Researcher: The FlgN protein from Stakelama presents a helical surface where hydrophobic patches lie among charged side chains. How does a minibinder cover the first while accommodating the second?

The target sequence is: MAAELLDLMQAMARITEQETELLYEHAPRAEIEEVVRDKIRLAAALDAQLARMERENPKWRAEIDPELRVELAEAAERMANSAKANGIALERKIAFAEDLILAIEQDTRRRRGSTSASYGAGGMMQRADLPSPIAINTQL

The starting binder is: MRLKFFRKKIRKIEKKIEKAKKSGGPNPEEELELVIALLALFREYSFFQQKKYYEKQEKIAKSF

Folding the sequences together gives this model.
């Protein structure tokens, strides 16, 4: 029972570390998604194992062999550290994605806003705060 | 759960665990319980951030 819990905790730590590495390497989205699916399955298996151990022996925490308790504590610390590193990597990727979305939306508004200004003013003059870049085209 | 509150909870549990390790602290059962609680919080945080990341990526894909 506790040995199976240890194996699941170690596997969860490893899969989370793998996801983090793939994020920093800018791996293909499909590769990262496969790892995330495995992480989700392992998390469910971990929850199920803990619930089973609690049902079958509510005193399992008090009755764990001292050496195995140390291994479990080390595995849990590894899981926590891996999740922390993973969260940092994801935050960086989310921040970059948010900046990109903002830039895309600003570009989209310029195109649509320019169209709206032309209708409303019959020209660019009604949108004085929207610069009209005058490109004196001399050819590339 | 807001990210700011989640981070605060994680930090509190991490400090309790560190104190327990250094001082020879509470009995080993209590130390294990705190580590398991930290694990659950970090797992929830990681899944929340993963979901947020994919939602942003889908929005970018639709913009092109």
């Amino acid at each position: 029972m506790a040995a199976e819990l240890l194996d699941l905790m170690q596997a969860m730590a490893r899969i989370t570390e793998q996801e983090t590495e793939l994020l920093y390497e800018h791996a293909p989205r499909a590769e990262i998604e496969e790892v995330v699916r495995d992480k989700i399955r392992l998390a469910a298996a971990l929850d199920a194992q803990l619930a089973r151990m609690e049902r079958e022996n509510p005193k399992w925490r008090a009755e764990i062999d001292p050496e195995l308790r140390v291994e479990l504590a080390e595995a849990a610390e590894r899981m926590a550290n891996s999740a922390k590193a993973n969260g940092i990597a994801l935050e960086r990727k989310i921040a970059f994605a948010e900046d990109l979305i903002l830039a895309i939306e600003q570009d989209t508004r310029r195109r649509r806003g320019s169209t709206s200004a032309s209708y409303g003013a019959g020209g660019m003059m009604q949108r004085a705060d929207l610069p009209s870049p005058i490109a004196i085209n001399t050819q590339l | 759960m807001r990210l700011k509150f989640f981070r605060k909870k994680i930090r509190k549990i991490e400090k309790k665990i560190e104190k327990a390790k250094k001082s020879g602290g509470p009995n080993p059962e209590e130390e294990l319980e705190l580590v398991i609680a930290l694990l659950a919080l970090f797992r929830e945080y990681s899944f929340f951030q993963q979901k947020k990341y994919y939602e942003k990526q889908e929005k970018i894909a639709k913009s092109f």

Modeller: All structures and binding effects here are computed, and none has been tested experimentally. Substitutions are in the binder, and the partners they touch belong to the target. The parent is the best design so far.

Researcher: Take p.Arg7Lys, p.Tyr54Phe and p.Ile60Thr. Arg7 pairs with Glu91, Tyr54 touches Arg29 and Glu33, and Ile60 meets Ala97, Leu100 and Ile101. Is this a stronger binder or a weaker one?

Modeller: Neither; predicted binding is equivalent, so the parent stays. Phe54 adds Ile32, but Lys7 only grazes Glu91 and Thr60 keeps just Leu100. Gains and losses may cancel.

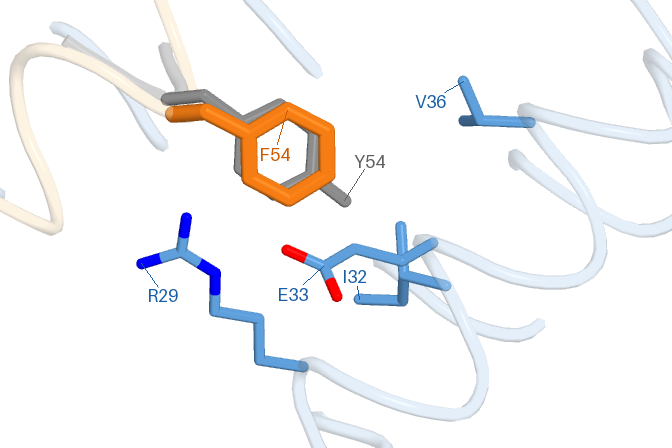
The p.Tyr54Phe substitution beside Arg29, Ile32, Glu33 and Val36, with the old side chain gray, the new orange and target residues blue. Each close-up shows one of several predicted models, with close polar atoms joined by dashes; the discussion ignores those that don't recur across predictions.

Researcher: Describe binding with p.Arg7Tyr and p.Ile60Phe, which replace that same salt bridge and hydrophobic contact.

Modeller: It is predicted to be weaker, and the parent stays. No reliable pose emerges, so contacts cannot show which ring is responsible.

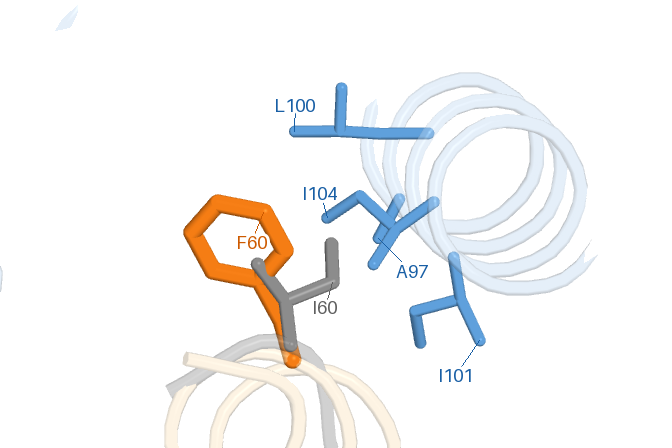
The p.Ile60Phe substitution with Ala97, Leu100, Ile101 and Ile104.

Researcher: Should p.Leu32Met, p.Arg43Lys and p.Lys59Met go into affinity maturation? Leu32 touches Leu72; Arg43 meets Met12, Ala43 and Asp47; Lys59 meets Ile101 and Glu105.

Modeller: Yes; they boost predicted binding and enter the parent. Met32 reaches Trp60, Arg61, Ile64, Arg69 and Leu72, Lys43 keeps the Asp47 salt bridge, and Met59 keeps Ile101. Flexible methionine may fill its pocket better, though its effect is not isolated.

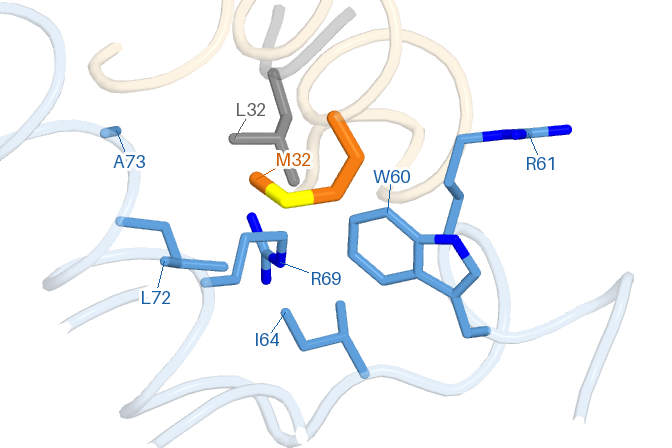
The p.Leu32Met substitution among Trp60, Arg61, Ile64, Arg69 and Leu72.

Researcher: Would ordering p.Gln50Asp with p.Tyr54Phe give me a better binder? Gln50 hydrogen-bonds to Glu19 and touches Val36 and Leu90; Tyr54 now rests against Glu33.

Modeller: Yes, a better one by prediction, and both carry forward. Asp50 forms a salt bridge with Lys39, perhaps outweighing repulsion from nearby Glu19. Phe54, lacking the hydroxyl, lies across Arg29, Ile32, Glu33 and Val36.

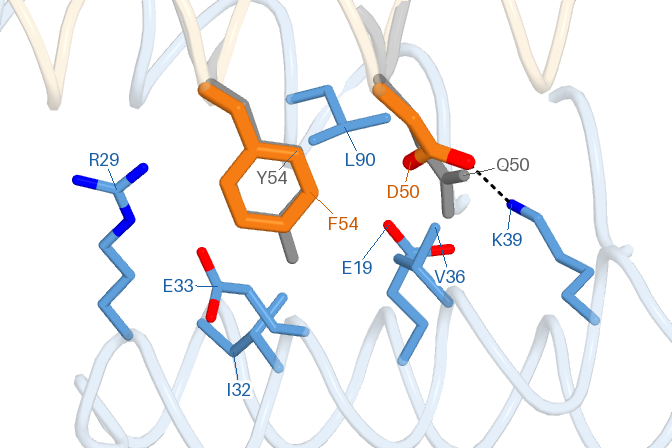
The p.Gln50Asp and p.Tyr54Phe substitutions near Glu19, Ile32, Val36 and Lys39.

Researcher: Stronger or weaker with p.Lys21Arg and p.Pro26Asn? Lys21 skims Ala73 and Glu77, while Pro26, in the loop, has no lasting partner.

Modeller: Stronger in the model, so this becomes the parent. Arg21 also brushes Glu74 and Asn26 stays free, which hardly explains the gain.

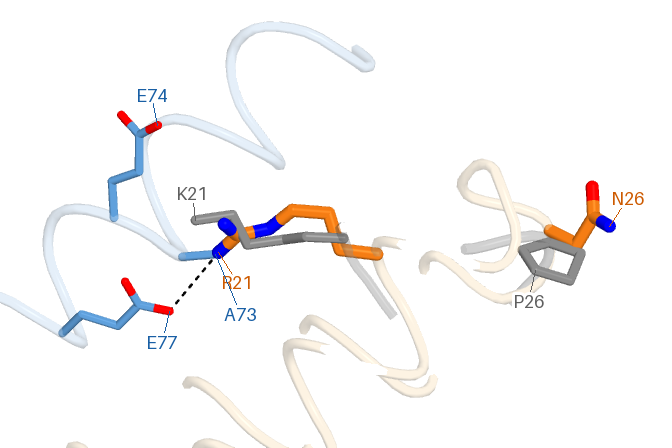
The p.Lys21Arg and p.Pro26Asn substitutions, with Ala73, Glu74 and Glu77.

Researcher: How does binding compare with p.Lys62Pro and p.Phe64Val? Lys62 has no stable contact, and terminal Phe64 touches Ile104.

Modeller: It is expected to match the parent, which stays. Neither new residue holds the target, suggesting that the terminal ring is dispensable.

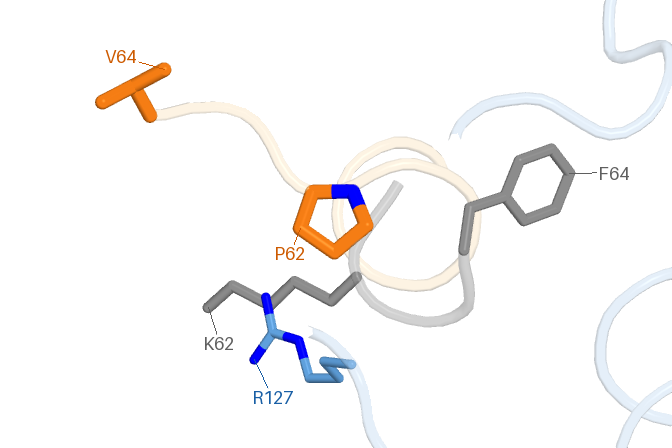
The p.Phe64Val and p.Lys62Pro substitutions with Arg127, the old binder overlaid on the new pose.

Researcher: Should p.Leu3His, p.Asp50Lys and p.Phe54Arg go forward? Leu3 meets Gly87, Ile88 and Glu91; Asp50 pairs with Lys39; Phe54 covers the Ile32 and Val36 patch.

Modeller: No; they severely undermine predicted binding. His3 shifts to Leu90 and Glu91, Lys50 loses the salt bridge, and Arg54 finds no steady partner. Charge reversal beside Lys39 and lost hydrophobic cover could both contribute.

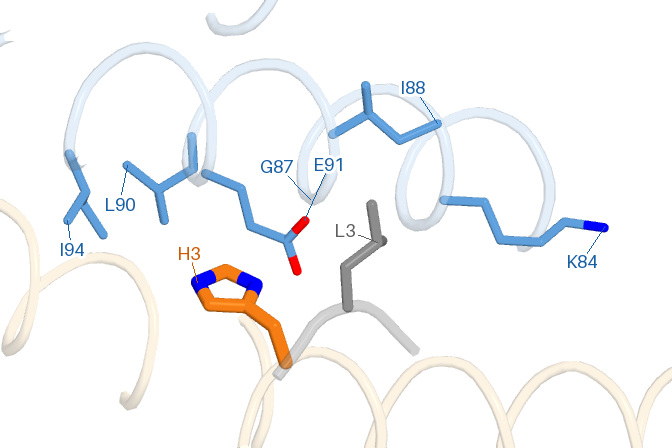
The p.Leu3His substitution near Gly87, Ile88, Leu90 and Glu91.

Researcher: Would p.Pro28Ala, p.Gln49Ile and p.Phe64Val give me a better binder? The old residues touch Ala62, Leu90 and Ile104, respectively.

Modeller: Yes, according to the prediction, and all three join the parent. Ala28 meets Arg69, Ile49 spans Leu90 and Ile94, and Val64 loses contact. Isoleucine plausibly suits those aliphatic neighbors better than an amide does, but the credit cannot be separated.

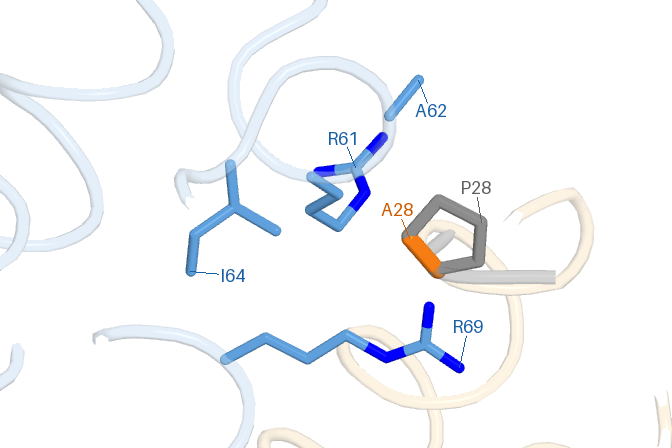
The p.Pro28Ala substitution near Arg61, Ala62, Ile64 and Arg69.

Researcher: Is a design with p.Arg7Lys and p.Lys62Pro stronger or weaker? Arg7 now leans on Lys84, and Lys62 is unengaged.

Modeller: Neither, as modelled; the parent stands. Lys7 keeps that contact and Pro62 grazes Arg29, so the guanidinium group seems unnecessary at position 7.

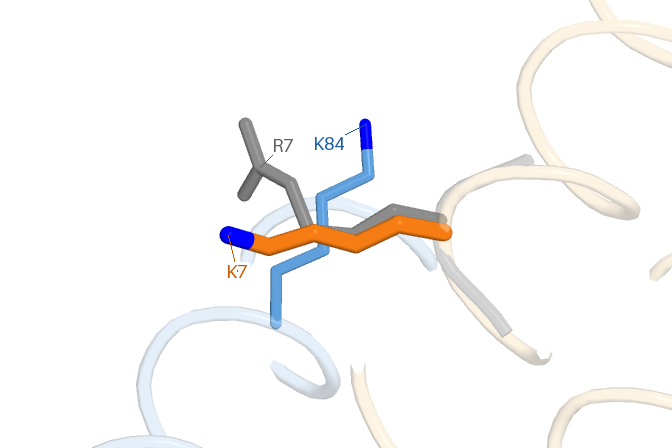
The p.Arg7Lys substitution beside Lys84.

Researcher: Describe binding with p.Glu31Arg and p.Glu58His. The glutamates form salt bridges with Arg69 and Arg29, respectively.

Modeller: Computed binding stays level, and the parent is unchanged. Arg31 lies against Arg69 despite their like charges, and His58 merely skims Arg29. These bridges may be worth little because water competes for them.

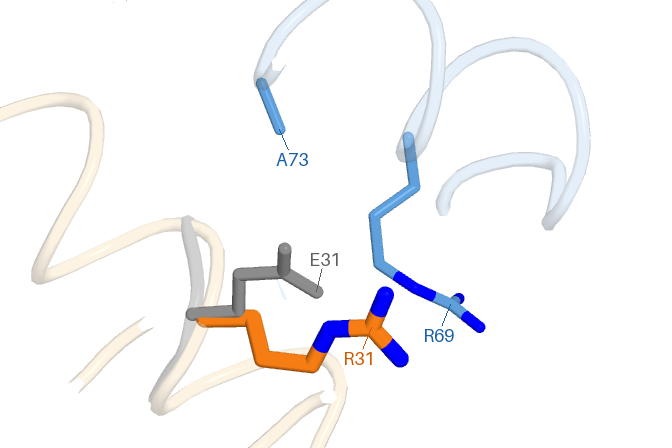
The p.Glu31Arg substitution near Arg69 and Ala73.

Researcher: Should p.Ile10Leu and p.Lys62Pro go into maturation? Ile10 touches Ala80, while Lys62 has no partner.

Modeller: They are optional; predicted binding is unaffected, so the parent stays. Leu10 adds Lys84, Pro62 stays free, and binder Ser63 loses Ile104. Either aliphatic shape apparently fits position 10.

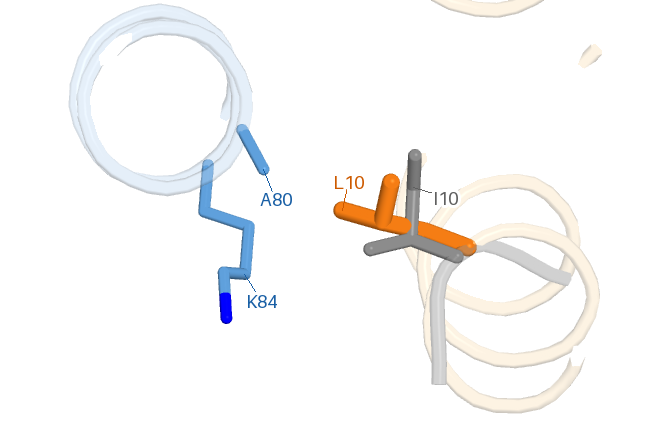
The p.Ile10Leu substitution beside Ala80 and Lys84.

Researcher: Would ordering p.Lys22Ala with p.Gly25Asp improve on the parent? Lys22 is unengaged, and the Gly25 backbone hydrogen-bonds to Arg69.

Modeller: No, expect an equivalent binder; neither is kept. Ala22 stays free and Asp25 pairs with Arg69, while binder Ala28 loses that partner, possibly an even trade.

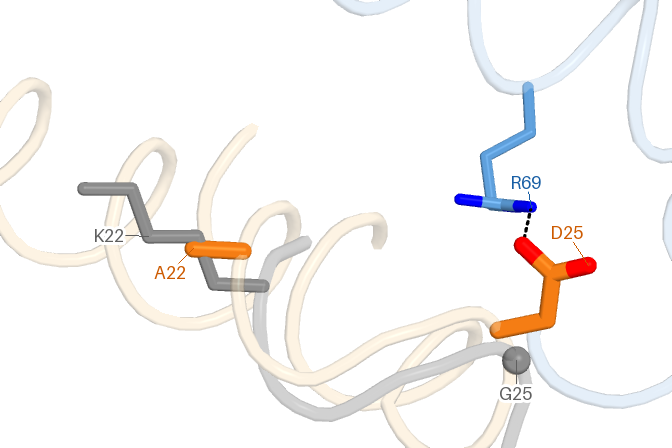
The p.Gly25Asp and p.Lys22Ala substitutions, with Arg69.

Researcher: Stronger or weaker with p.Phe6Gln and p.Phe54His? Phe6 covers Ala83 and Lys84; Phe54 covers Ile32, Glu33 and Val36.

Modeller: Weaker by prediction, so both are dropped. Gln6 disengages, His54 only hydrogen-bonds to Glu33, and binder Leu3 loses its contacts too. One polar bond probably cannot repay so much lost nonpolar packing.

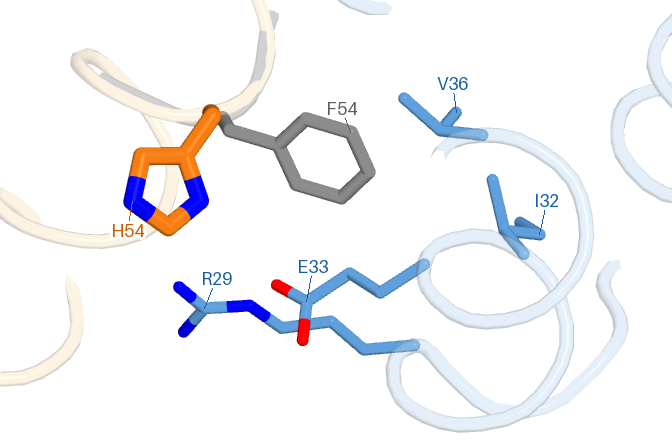
The p.Phe54His substitution beside Arg29, Ile32, Glu33 and Val36.

Researcher: How does binding compare with p.Leu3Glu, p.Gly25Asn and p.Leu39Gln? Leu3 meets Gly87, Ile88 and Glu91, Gly25 bonds to Arg69, and Leu39 sits among Met9, Leu46 and Met79.

Modeller: It is modelled as weaker, and the parent stays. Asn25 still bonds to Arg69, but Glu3 faces the like charge of Glu91, and Gln39 loses Met9. Repulsion and an amide in a hydrophobic pocket are both plausible costs.

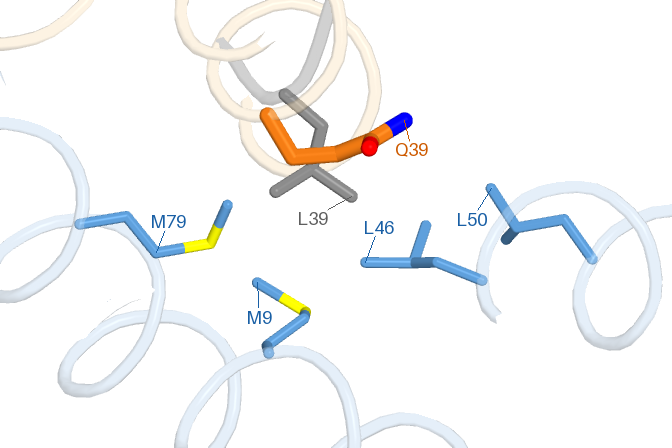
The p.Leu39Gln substitution among Met9, Leu46, Leu50 and Met79.

Researcher: Should p.Ile10Leu, p.Glu29Lys and p.Ala61Tyr go forward? Ile10 touches Ala80, Glu29 lies against Arg61 and Ala62, and Ala61 grazes Arg29.

Modeller: They are optional, with no predicted change, so the parent stands. Leu10 adds Lys84, Tyr61 brushes Asn137, and Lys29 keeps both partners, suggesting that charge matters little there.

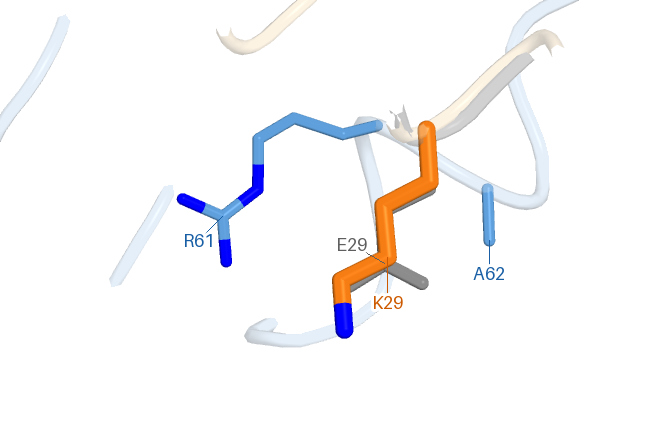
The p.Glu29Lys substitution beside Arg61 and Ala62.

Researcher: Would p.Leu38Trp with p.Leu39Phe give me a better binder? Leu38 covers Ala76 and Ala80, and Leu39 meets Met9, Leu46 and Met79.

Modeller: No, a worse one in the model; neither is kept. Trp38 trades Ala80 for Glu77, and Phe39 trades Met9 for Ala43 and Leu50. The rings may be too bulky for such closely apposed helices.

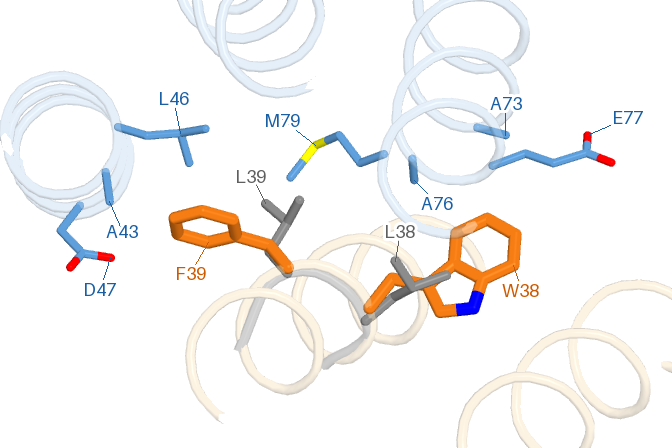
The p.Leu39Phe and p.Leu38Trp substitutions near Ala43, Leu46, Ala76, Glu77 and Met79.

Researcher: Stronger or weaker with p.Glu29Lys, p.Leu39Ile and p.Ile60Thr? Glu29 meets Arg61 and Ala62, Leu39 occupies the Met79 pocket, and Ile60 touches Ala97, Leu100 and Ile101.

Modeller: Neither; predicted binding is equivalent, and the parent stays. All three keep their partners, and Lys29 adds a backbone hydrogen bond with Arg61. Similar size probably lets Ile39 and Thr60 fit.

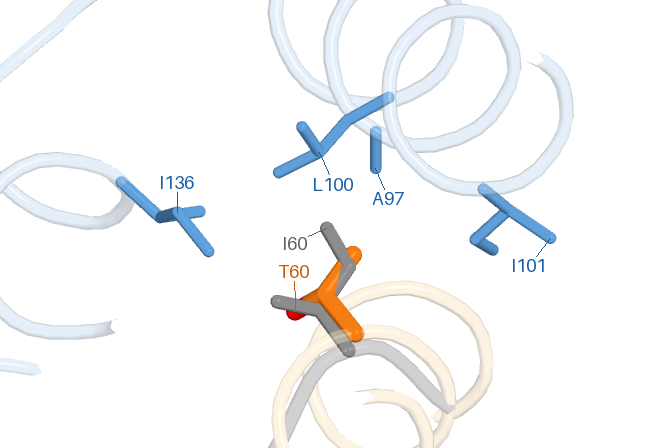
The p.Ile60Thr substitution near Ala97, Leu100 and Ile101.

Researcher: Describe binding with p.Gly25Asp, p.Lys62Pro and p.Ser63Asn. Gly25 bonds to Arg69, Lys62 is free, and Ser63 touches Ile104.

Modeller: It is expected to bind just as the parent does, so none is kept. Asp25 pairs with Arg69, while Pro62 and Asn63 only skim Arg29. The binder's tip seems to contribute little.

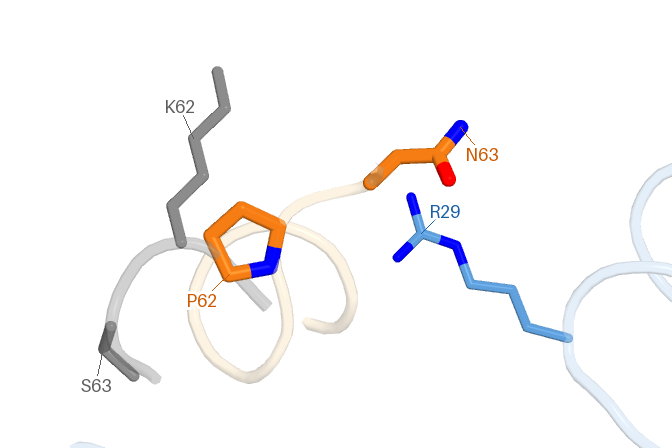
The p.Ser63Asn and p.Lys62Pro substitutions with Arg29, the old binder overlaid on the new pose.

Researcher: Which design is best overall?

Modeller: The one carrying p.Lys21Arg, p.Pro26Asn, p.Pro28Ala, p.Leu32Met, p.Arg43Lys, p.Gln49Ile, p.Gln50Asp, p.Tyr54Phe, p.Lys59Met and p.Phe64Val. It is predicted to bind far better than the start, with a confidently modelled interface.

Its sequence is: MRLKFFRKKIRKIEKKIEKARKSGGNNAEEEMELVIALLALFKEYSFFIDKKYFEKQEMIAKSV

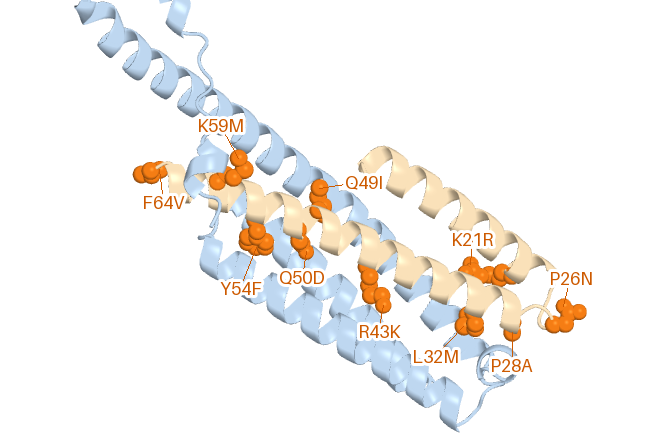
The final complex, with the target pale blue, the binder pale orange and side chains that differ from the start as orange spheres.

Researcher: What does this target want from a binder?

Modeller: The predictions favor a second helix lined with well-fitted nonpolar side chains: Met32 by target Trp60 and Leu72, Leu38 over Ala76 and Ala80, leucine or isoleucine at 39 by Met79, Ile49 against Leu90 and Ile94, and Phe54 over Ile32 and Val36. Binder Phe42, Phe47 and Tyr53 extend this surface but are never varied. The first helix contributes Leu3 and Phe6, while Lys43 and Asp50 complement target Asp47 and Lys39.

Binder positions 29, 31, 58 and 62 to 64 appear tolerant. The predictions argue against polar or charged replacements at 3, 6, 39 and 54, a positive charge at 50, and bulky rings at 38 and 39 or, less certainly, 7 and 60. Because substitutions come in groups, each single-position preference remains an inference.